Client: The target is a bacterial single-stranded DNA-binding protein.

Target sequence: MTIRTQQSISGFIASDPQLTQTERGDARFYARFGQENFRREDDGTFTKLETSFHNLVMYRATAERAYERFSKGDSFGAEGYLHEYSYERDGQATDGVEFVAKKIGHDTARTQYDVDRSQRSASQDTPARGQRRAFESPQKRPSTSAPALGR

Starting binder: PKRENLEYLIKLVEELLEFFEKGGNVQSKEYERKMDKIERVIRDYAIELGILPEAQQFQNDMYRLVLKGGNQREEAIEVSRKFLKELKARL

Co-folded model of the target and the binder:
């Protein structure tokens, strides 16, 4: 057996995440993300290049959990795959690309956080699903239900 | 339809430009609120409006200004005016 690998990226969340639904009703996370870029010079030094920006997408339960846990400015690592797509602009096909994350985590080099391990010790917390305290996630403004005028 | 969404985006970018002209800056909550509205319209309509490359360049330029720290007012005005000109050319 060999070590399984996947494509991965790292970067930071550059826009407020948005949670929407696909036509099939699956949750979809969308945000822009940034990556710092460098060029190694012949003398061994590094020149900082412009930060590049790209699309980050997730689906279903991964999207829902990421929406609750990631905000603009957060550094992350993710594994998944590139998805290339085409669209028409002024009569010509134009290409786009997005990274579809299957797994995402905060970058420990740039983020301090606590891990809640209580769920690993319990068999099930059924009452908490039905009567848990008010959800207190970071306030993502209720802009996820865009006004009808914006569509 | 297309024209209405384009006119709405133009209005939002004009409001952002006015915010900077009155002394606003890219580090403020007001900037974040205005930019979030603009980005939602870009997400929903930029491909249909034929302006996705220009819209993403506008976003990227603003993100870079935020990363620089500080006020960035003069550059934010220039970035906003450039995008506004590009949008109005589509009317």
């Amino acid at each position: 057996m060999t070590i399984r690998t996947q494509q991965s990226i790292s970067g930071f969340i550059a826009s407020d995440p948005q949670l929407t639904q696909t036509e099939r009703g699956d949750a979809r996370f969308y945000a822009r993300f940034g990556q710092e870029n460098f060029r190694r010079e012949d003398d061994g030094t590094f020149t900082k290049l412009e930060t590049s920006f790209h699309n980050l997408v997730m689906y279903r339960a991964t999207a829902e959990r990421a929406y609750e846990r990631f905000s603009k400015g957060d550094s992350f690592g993710a594994e998944g795959y590139l998805h290339e797509y085409s669209y028409e602009r002024d009569g010509q096909a134009t290409d786009g690309v997005e990274f579809v994350a299957k797994k995402i985590g905060h970058d420990t080099a740039r983020t301090q956080y606590d891990v809640d391990r209580s769920q690993r010790s319990a068999s099930q917390d059924t009452p908490a699903r039905g009567q848990r305290r008010a959800f207190e996630s970071p306030q993502k403004r209720p802009s996820t239900s865009a006004p009808a005028l914006g569509r | 339809p297309k024209r209405e969404n384009l006119e709405y985006l133009i209005k939002l970018v004009e409001e952002l430009l006015e915010f900077f002209e009155k002394g606003g800056n890219v580090q403020s909550k007001e900037y974040e609120r205005k930019m979030d509205k603009i980005e939602r319209v870009i997400r929903d309509y930029a491909i249909e409006l034929g302006i996705l490359p220009e819209a993403q360049q506008f976003q990227n330029d603003m993100y870079r200004l935020v990363l620089k720290g500080g006020n960035q007012r003069e550059e934010a005005i220039e970035v906003s005016r450039k995008f506004l000109k590009e949008l109005k050319a589509r009317l």

Consultant: All structures and binding effects here are computed predictions, not experimental measurements.

Client: The first variant is E32G. The binder's Glu32, in helix 2, only grazes the target's Lys72. What happens?

Consultant: It is a large predicted loss, and the model cannot place the binder reliably. Glycine may loosen the helix, and it removes a negative charge near the lysine.

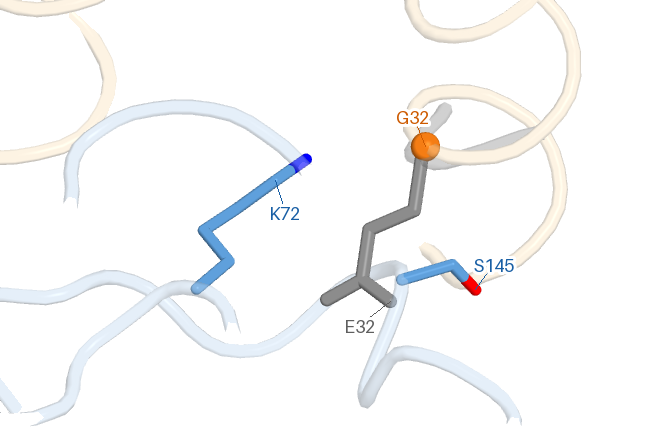
E32G near target Lys72 and Ser145, with the old side chain gray, the new one orange and target residues blue. Dashes in these pictures mark polar contacts in a single prediction; the text counts only contacts that most of the models share.

Client: What about G50Y? The binder's Gly50 sits in a loop, its backbone hydrogen-bonded to target Arg89.

Consultant: This variant is far less likely to bind, by the model, and has no dependable pose. The loop may need a backbone shape that glycine adopts easily, or lack room for a ring.

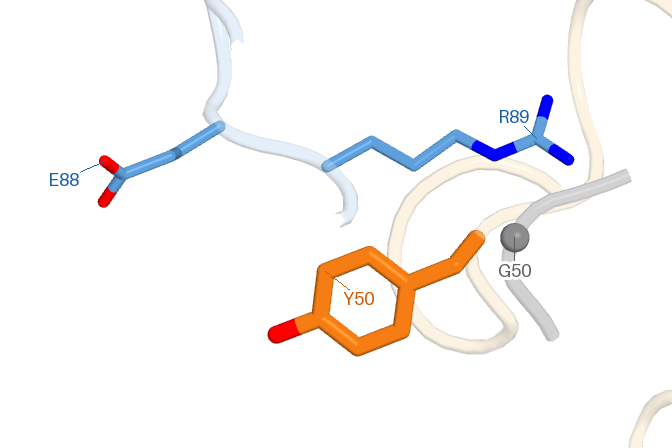
G50Y beside target Glu88 and Arg89.

Client: Next is R64E, in helix 4. Arg64 rests against the target's Glu50 and Phe53, forms a salt bridge with Glu50 and hydrogen-bonds to the Thr51 backbone.

Consultant: The replacement is predicted to destabilize the complex greatly, leaving no trustworthy arrangement. An acid would probably repel Glu50 and cannot donate arginine's hydrogen bond.

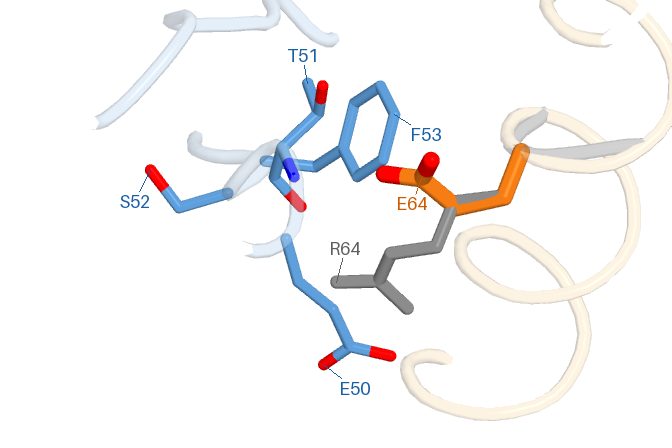
R64E with target Glu50, Thr51, Ser52 and Phe53.

Client: And E39H? Glu39, in helix 2, just brushes target Ser15 and Gln18.

Consultant: The predicted loss is large, and the binder's placement becomes uncertain. Such light contacts hardly explain that, though the negative charge may matter.

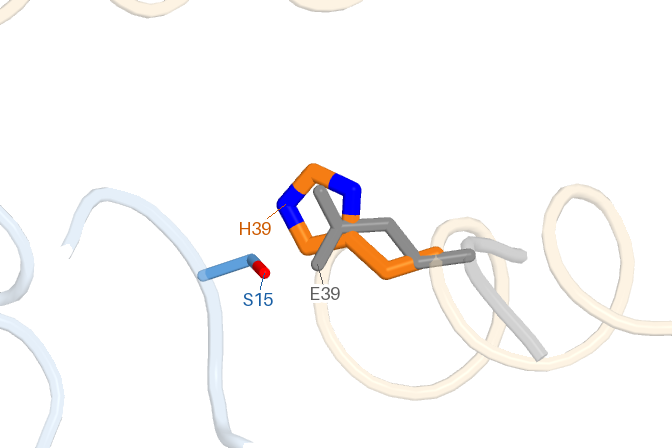
E39H next to target Ser15.

Client: How does R64D fare, replacing the arginine that engages target Glu50, Thr51 and Phe53?

Consultant: It too is much less likely to bind, by the model, with no reliable pose. Both acids give the same result, suggesting that this site favors a long, positive side chain.

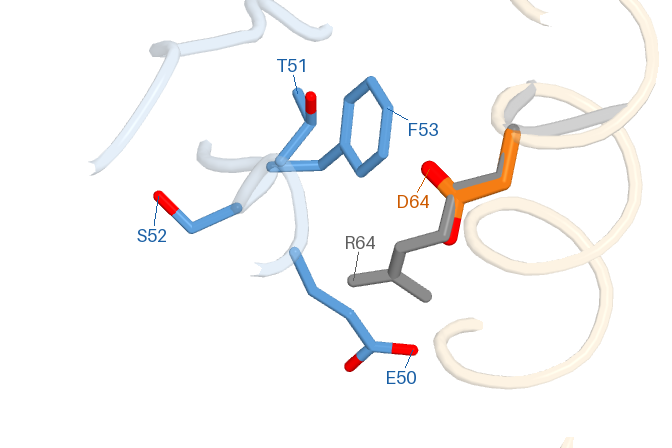
R64D with target Glu50, Thr51, Ser52 and Phe53.

Client: Now D36N, in helix 2. Asp36 lies close to the target's Asp16, which carries the same charge.

Consultant: That is a large predicted gain, and this variant becomes the parent. The binder shifts, and Asn36 lies against Asp16 and hydrogen-bonds to it. The amide probably removes repulsion while supplying a hydrogen-bond donor of nearly the same size.

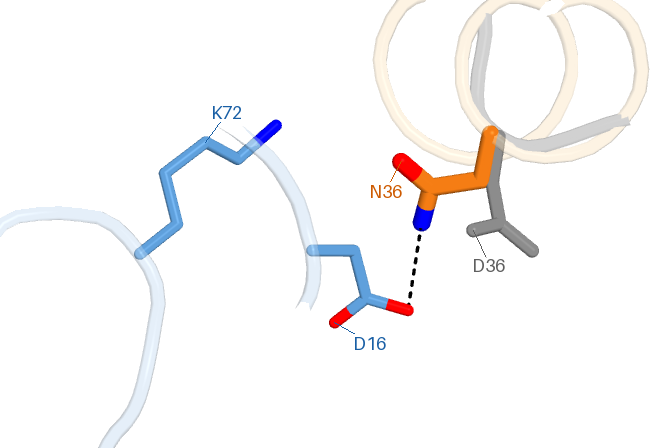
D36N with target Asp16 and Lys72.

Client: On that parent, what does Y45I do? Tyr45, in helix 3, touches target Ser145.

Consultant: Predicted binding is essentially unchanged, so the parent stays. Ile45 has no lasting target contact, and the pose moves. Binder Asn36 and the Glu39 backbone gain hydrogen bonds to target Lys72 and Gln18, respectively. Meanwhile, binder Arg43 loses contacts with Gln18, and Gly50 its bond to target Arg89. These changes may offset each other.

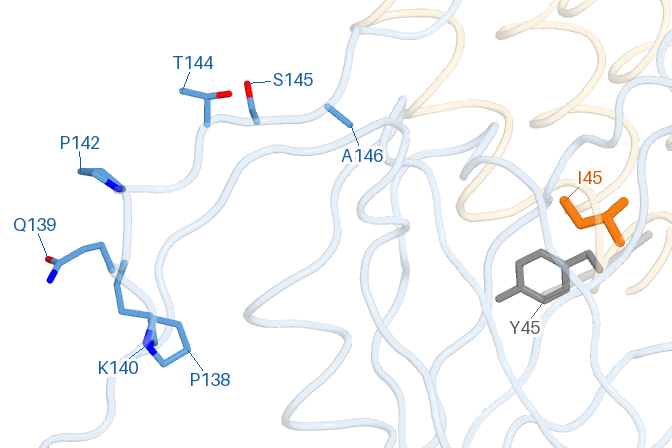
Y45I near target Pro142, Thr144, Ser145 and Ala146.

Client: What of I42P? Ile42, in the loop between helices 2 and 3, makes no consistent target contact.

Consultant: It is predicted to stabilize the complex and becomes the parent, with D36N retained. Pro42 only skims target Gln18, but the binder repositions. Its Asn36 hydrogen-bonds to target Lys72, while its Glu39 meets Ser15 and bonds to the Asp16 backbone. Binder Arg43 gives up some contact with Gln18, and Tyr63 leaves target Arg32. Proline may stiffen the loop in a shape that presents its neighbors well.

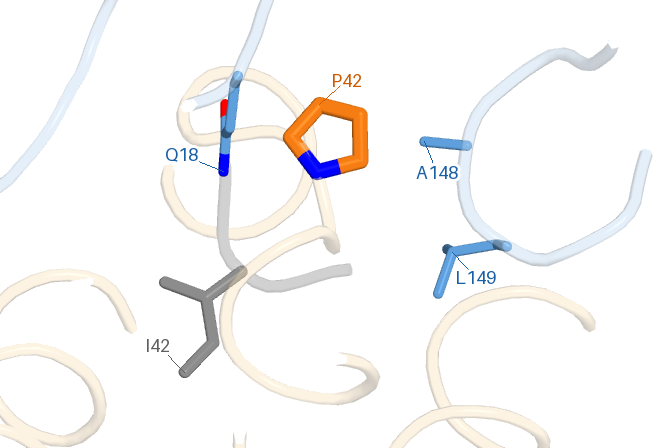
I42P with target Gln18, Ala148 and Leu149.

Client: Then R90H, in helix 5. Arg90 forms a salt bridge with target Asp90 but also sits near the positive target Arg89.

Consultant: The variant is less likely to bind, by the model. His90 keeps no steady hold on the target. Losing the salt bridge apparently outweighs any relief from repulsion.

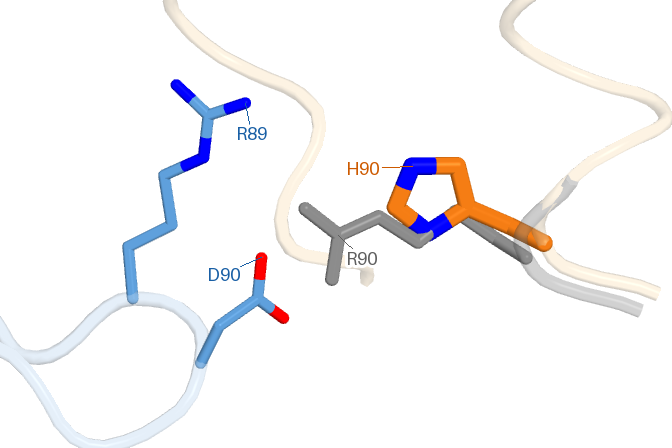
R90H with target Arg89 and Asp90.

Client: How about Q56Y, in helix 4? Gln56 leans on target Arg32 and hydrogen-bonds to Asn55.

Consultant: A large loss is predicted. Tyr56 touches both residues, but without the hydrogen bond. The pose changes, and binder Glu39 loses its bond to target Asp16, while the Val41 and Arg43 backbones lose theirs to Gln18. The bulky ring probably pushes the binder out of alignment.

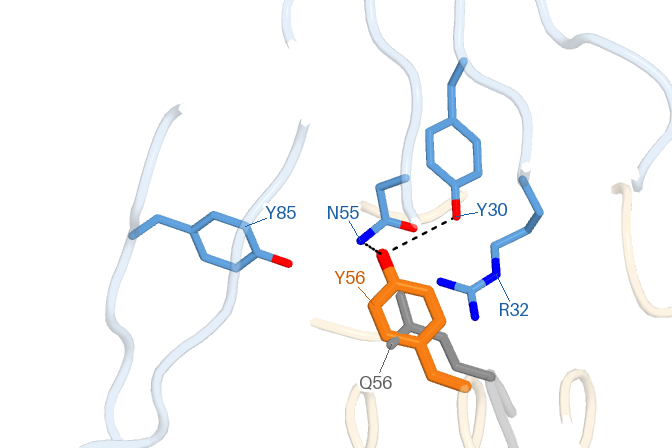
Q56Y among target Tyr30, Arg32, Asn55 and Tyr85.

Client: Next comes E39K. In this parent, Glu39 touches target Ser15, bonds to the Asp16 backbone and forms a salt bridge with Lys72, while its own backbone bonds to Gln18.

Consultant: This is predicted to destabilize the complex severely, and no credible pose emerges. Lysine would put a positive charge beside Lys72. Together with the histidine result, that suggests the position needs its acid.

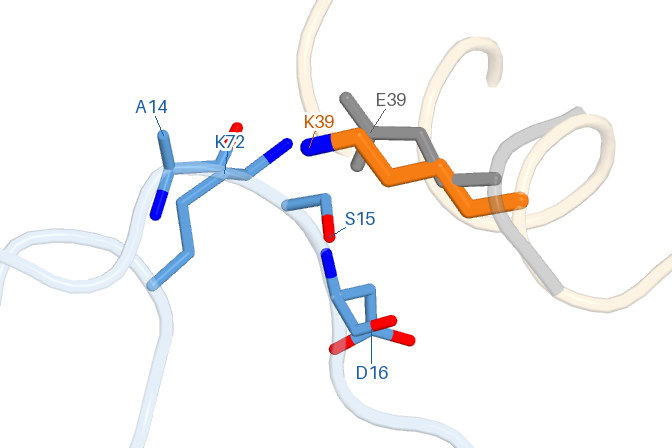
E39K with target Ala14, Ser15, Asp16 and Lys72.

Client: And E32R, where Glu32 still makes only glancing contact with target Lys72?

Consultant: By the model, it is far less likely to bind, and its placement is unreliable. Arginine suits helices, so the loosening proposed for glycine cannot explain both results. Both replacements remove a negative charge near Lys72, which is a plausible shared cause.

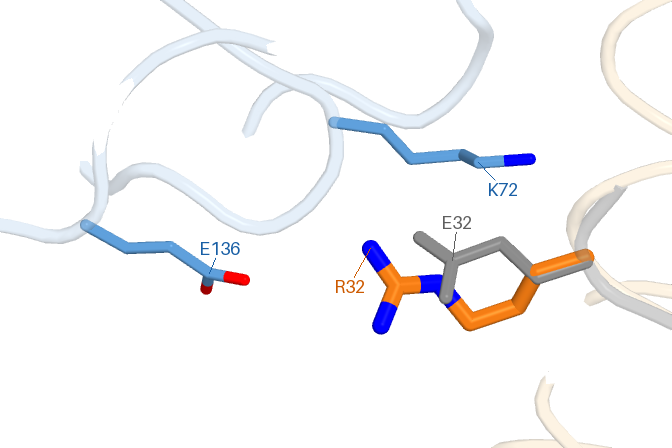
E32R with target Lys72 and Glu136.

Client: What does Y45Q do? Tyr45 now rests on target Leu149.

Consultant: There is no appreciable predicted change, and the parent is kept. Gln45 has no persistent target contact, while binder Gln56 gains a hydrogen bond to target Tyr30. The ring's contact with Leu149 seems dispensable.

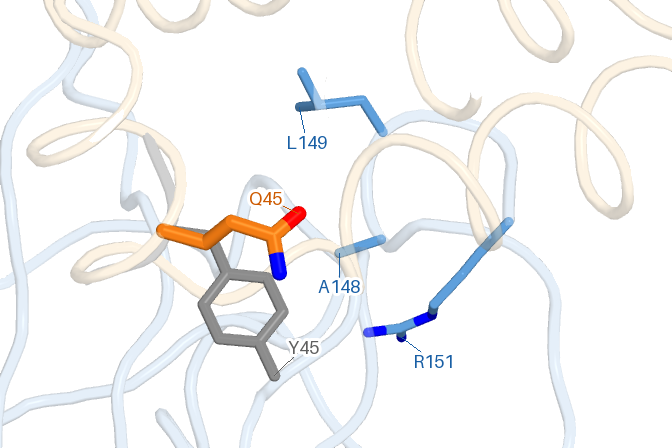
Y45Q near target Ala148, Leu149 and Arg151.

Client: Consider L52I, in helix 4. Leu52 sits against target Tyr87.

Consultant: It brings a large predicted loss. Ile52 still meets Tyr87, and binder Leu67 picks up target Phe12, but the pose shifts and binder Glu39 loses contacts with Ser15, Asp16 and Gln18. Branching nearer the backbone may alter the fit enough to disturb distant contacts.

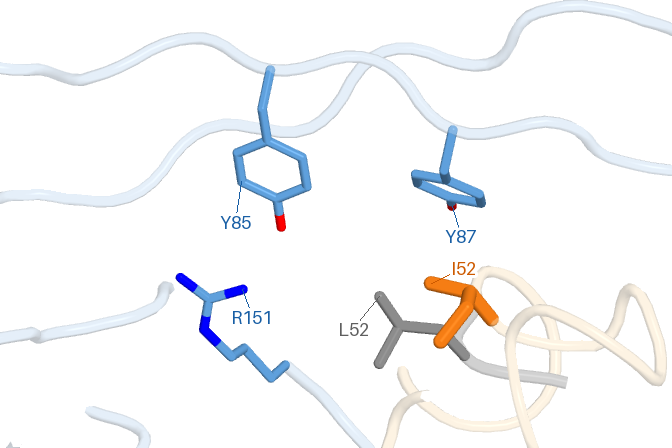
L52I with target Tyr85, Tyr87 and Arg151.

Client: What about P42A, given that the loop's Pro42 only lightly touches target Gln18?

Consultant: It is predicted to destabilize the complex. Ala42 has no regular target contact. Binder Arg40 and Leu67 gain contacts with target Gln18 and Phe12, respectively, but the backbones of Glu39, Val41 and Arg43 lose their hydrogen bonds to Gln18. Proline's advantage over both alanine and isoleucine suggests that it works by shaping the loop.

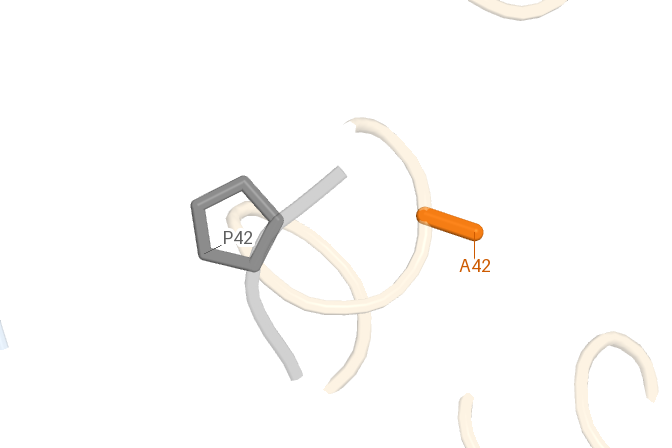
Close-up of P42A, with no target residue near enough to be drawn.

Client: And Y45H, again replacing the tyrosine that lies on target Leu149?

Consultant: It is about as likely to bind as the parent, by the model, and is not carried forward. His45 makes no sustained target contact, and binder Gln56 again bonds to target Tyr30. With such different side chains tolerated, this position probably contributes little.

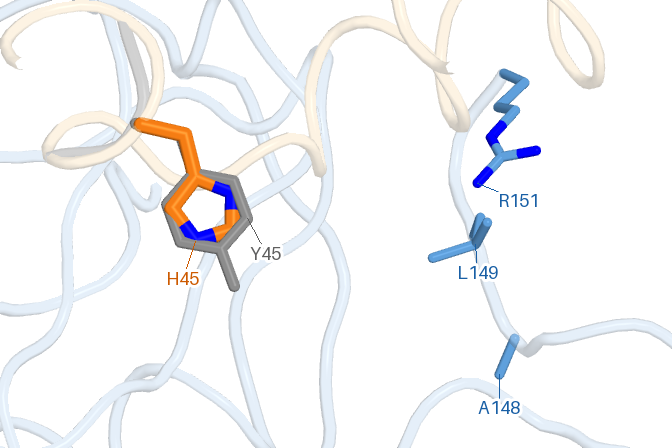
Y45H near target Ala148, Leu149 and Arg151.

Client: How does R43M do, in helix 3? Arg43 lies against target Tyr30, forms a salt bridge with Glu98 and bonds through its backbone to Gln18.

Consultant: The result is a predicted loss. Met43 touches Tyr30 and Tyr85 but makes neither polar link. The binder moves, and its Asp44 loses a salt bridge with target Arg28. The added nonpolar contact evidently does not compensate for the lost charge pairs.

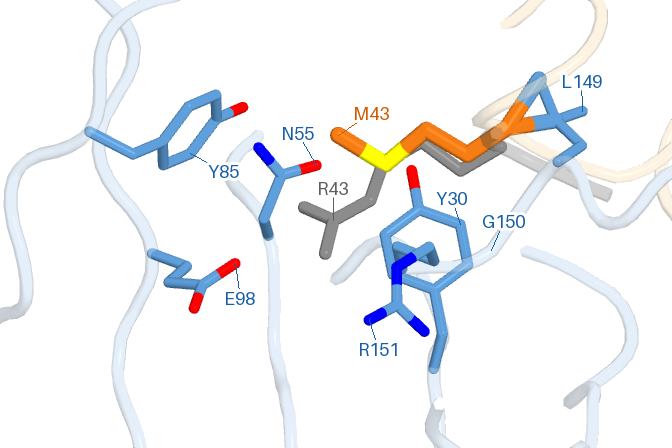
R43M among target Tyr30, Asn55, Tyr85 and Glu98.

Client: What happens with L67V, in helix 4? Leu67 rests on target Thr51.

Consultant: This variant is less likely to bind, by the model. Val67 has no stable contact with the target, probably because it is too short to reach Thr51.

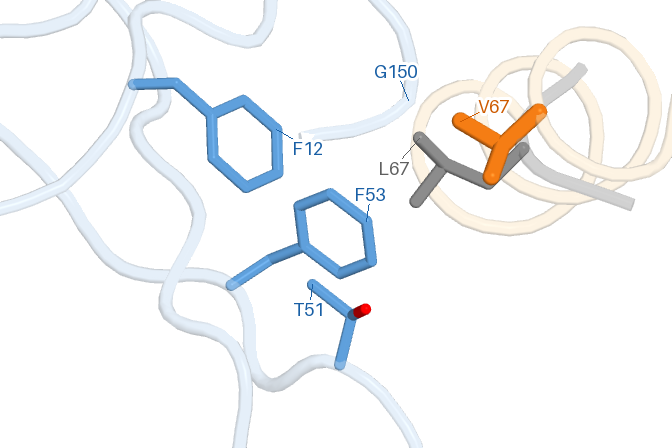
L67V with target Phe12, Thr51 and Phe53.

Client: Which design is best overall?

Consultant: The parent carrying D36N/I42P. It is a large predicted gain over the start, and the model is confident in its interface.

Final binder: PKRENLEYLIKLVEELLEFFEKGGNVQSKEYERKMNKIERVPRDYAIELGILPEAQQFQNDMYRLVLKGGNQREEAIEVSRKFLKELKARL

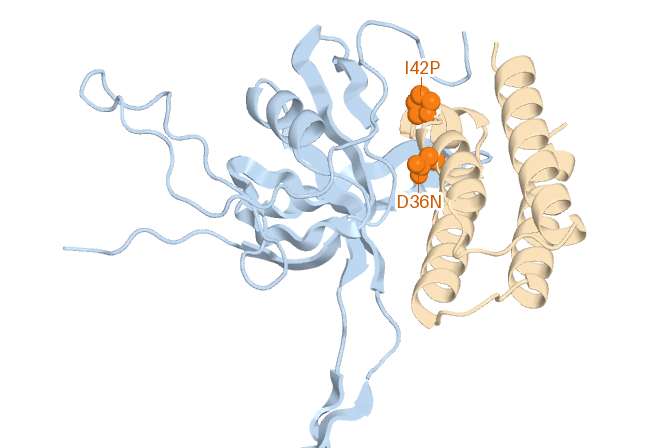
The whole final complex, with the target pale blue, the binder pale orange and the side chains that differ from the start as orange spheres.

Client: So what does this target want from a binder?

Consultant: Around target Asp16 and Lys72, the predictions favor a neutral amide at binder position 36 and acids at 32 and 39. They favor proline at 42, probably to hold the neighboring backbone against target Gln18, and glycine at 50, beside target Arg89. Binder arginines at 43, 64 and 90 pair with target Glu98, Glu50 and Asp90, respectively.

Shape matters too, with leucine preferred at 52 against target Tyr87, leucine at 67 against Thr51, and glutamine at 56 beside Arg32 and Asn55. Binder Ile47, Asn60 and Tyr63 also contact the target's aromatic residues, but no variant tests them. Position 45 tolerates variety.

The predictions argue against acids at 36 or 64, giving up the paired charges, bulky rings at 50 or 56, and isoleucine at 52 or valine at 67.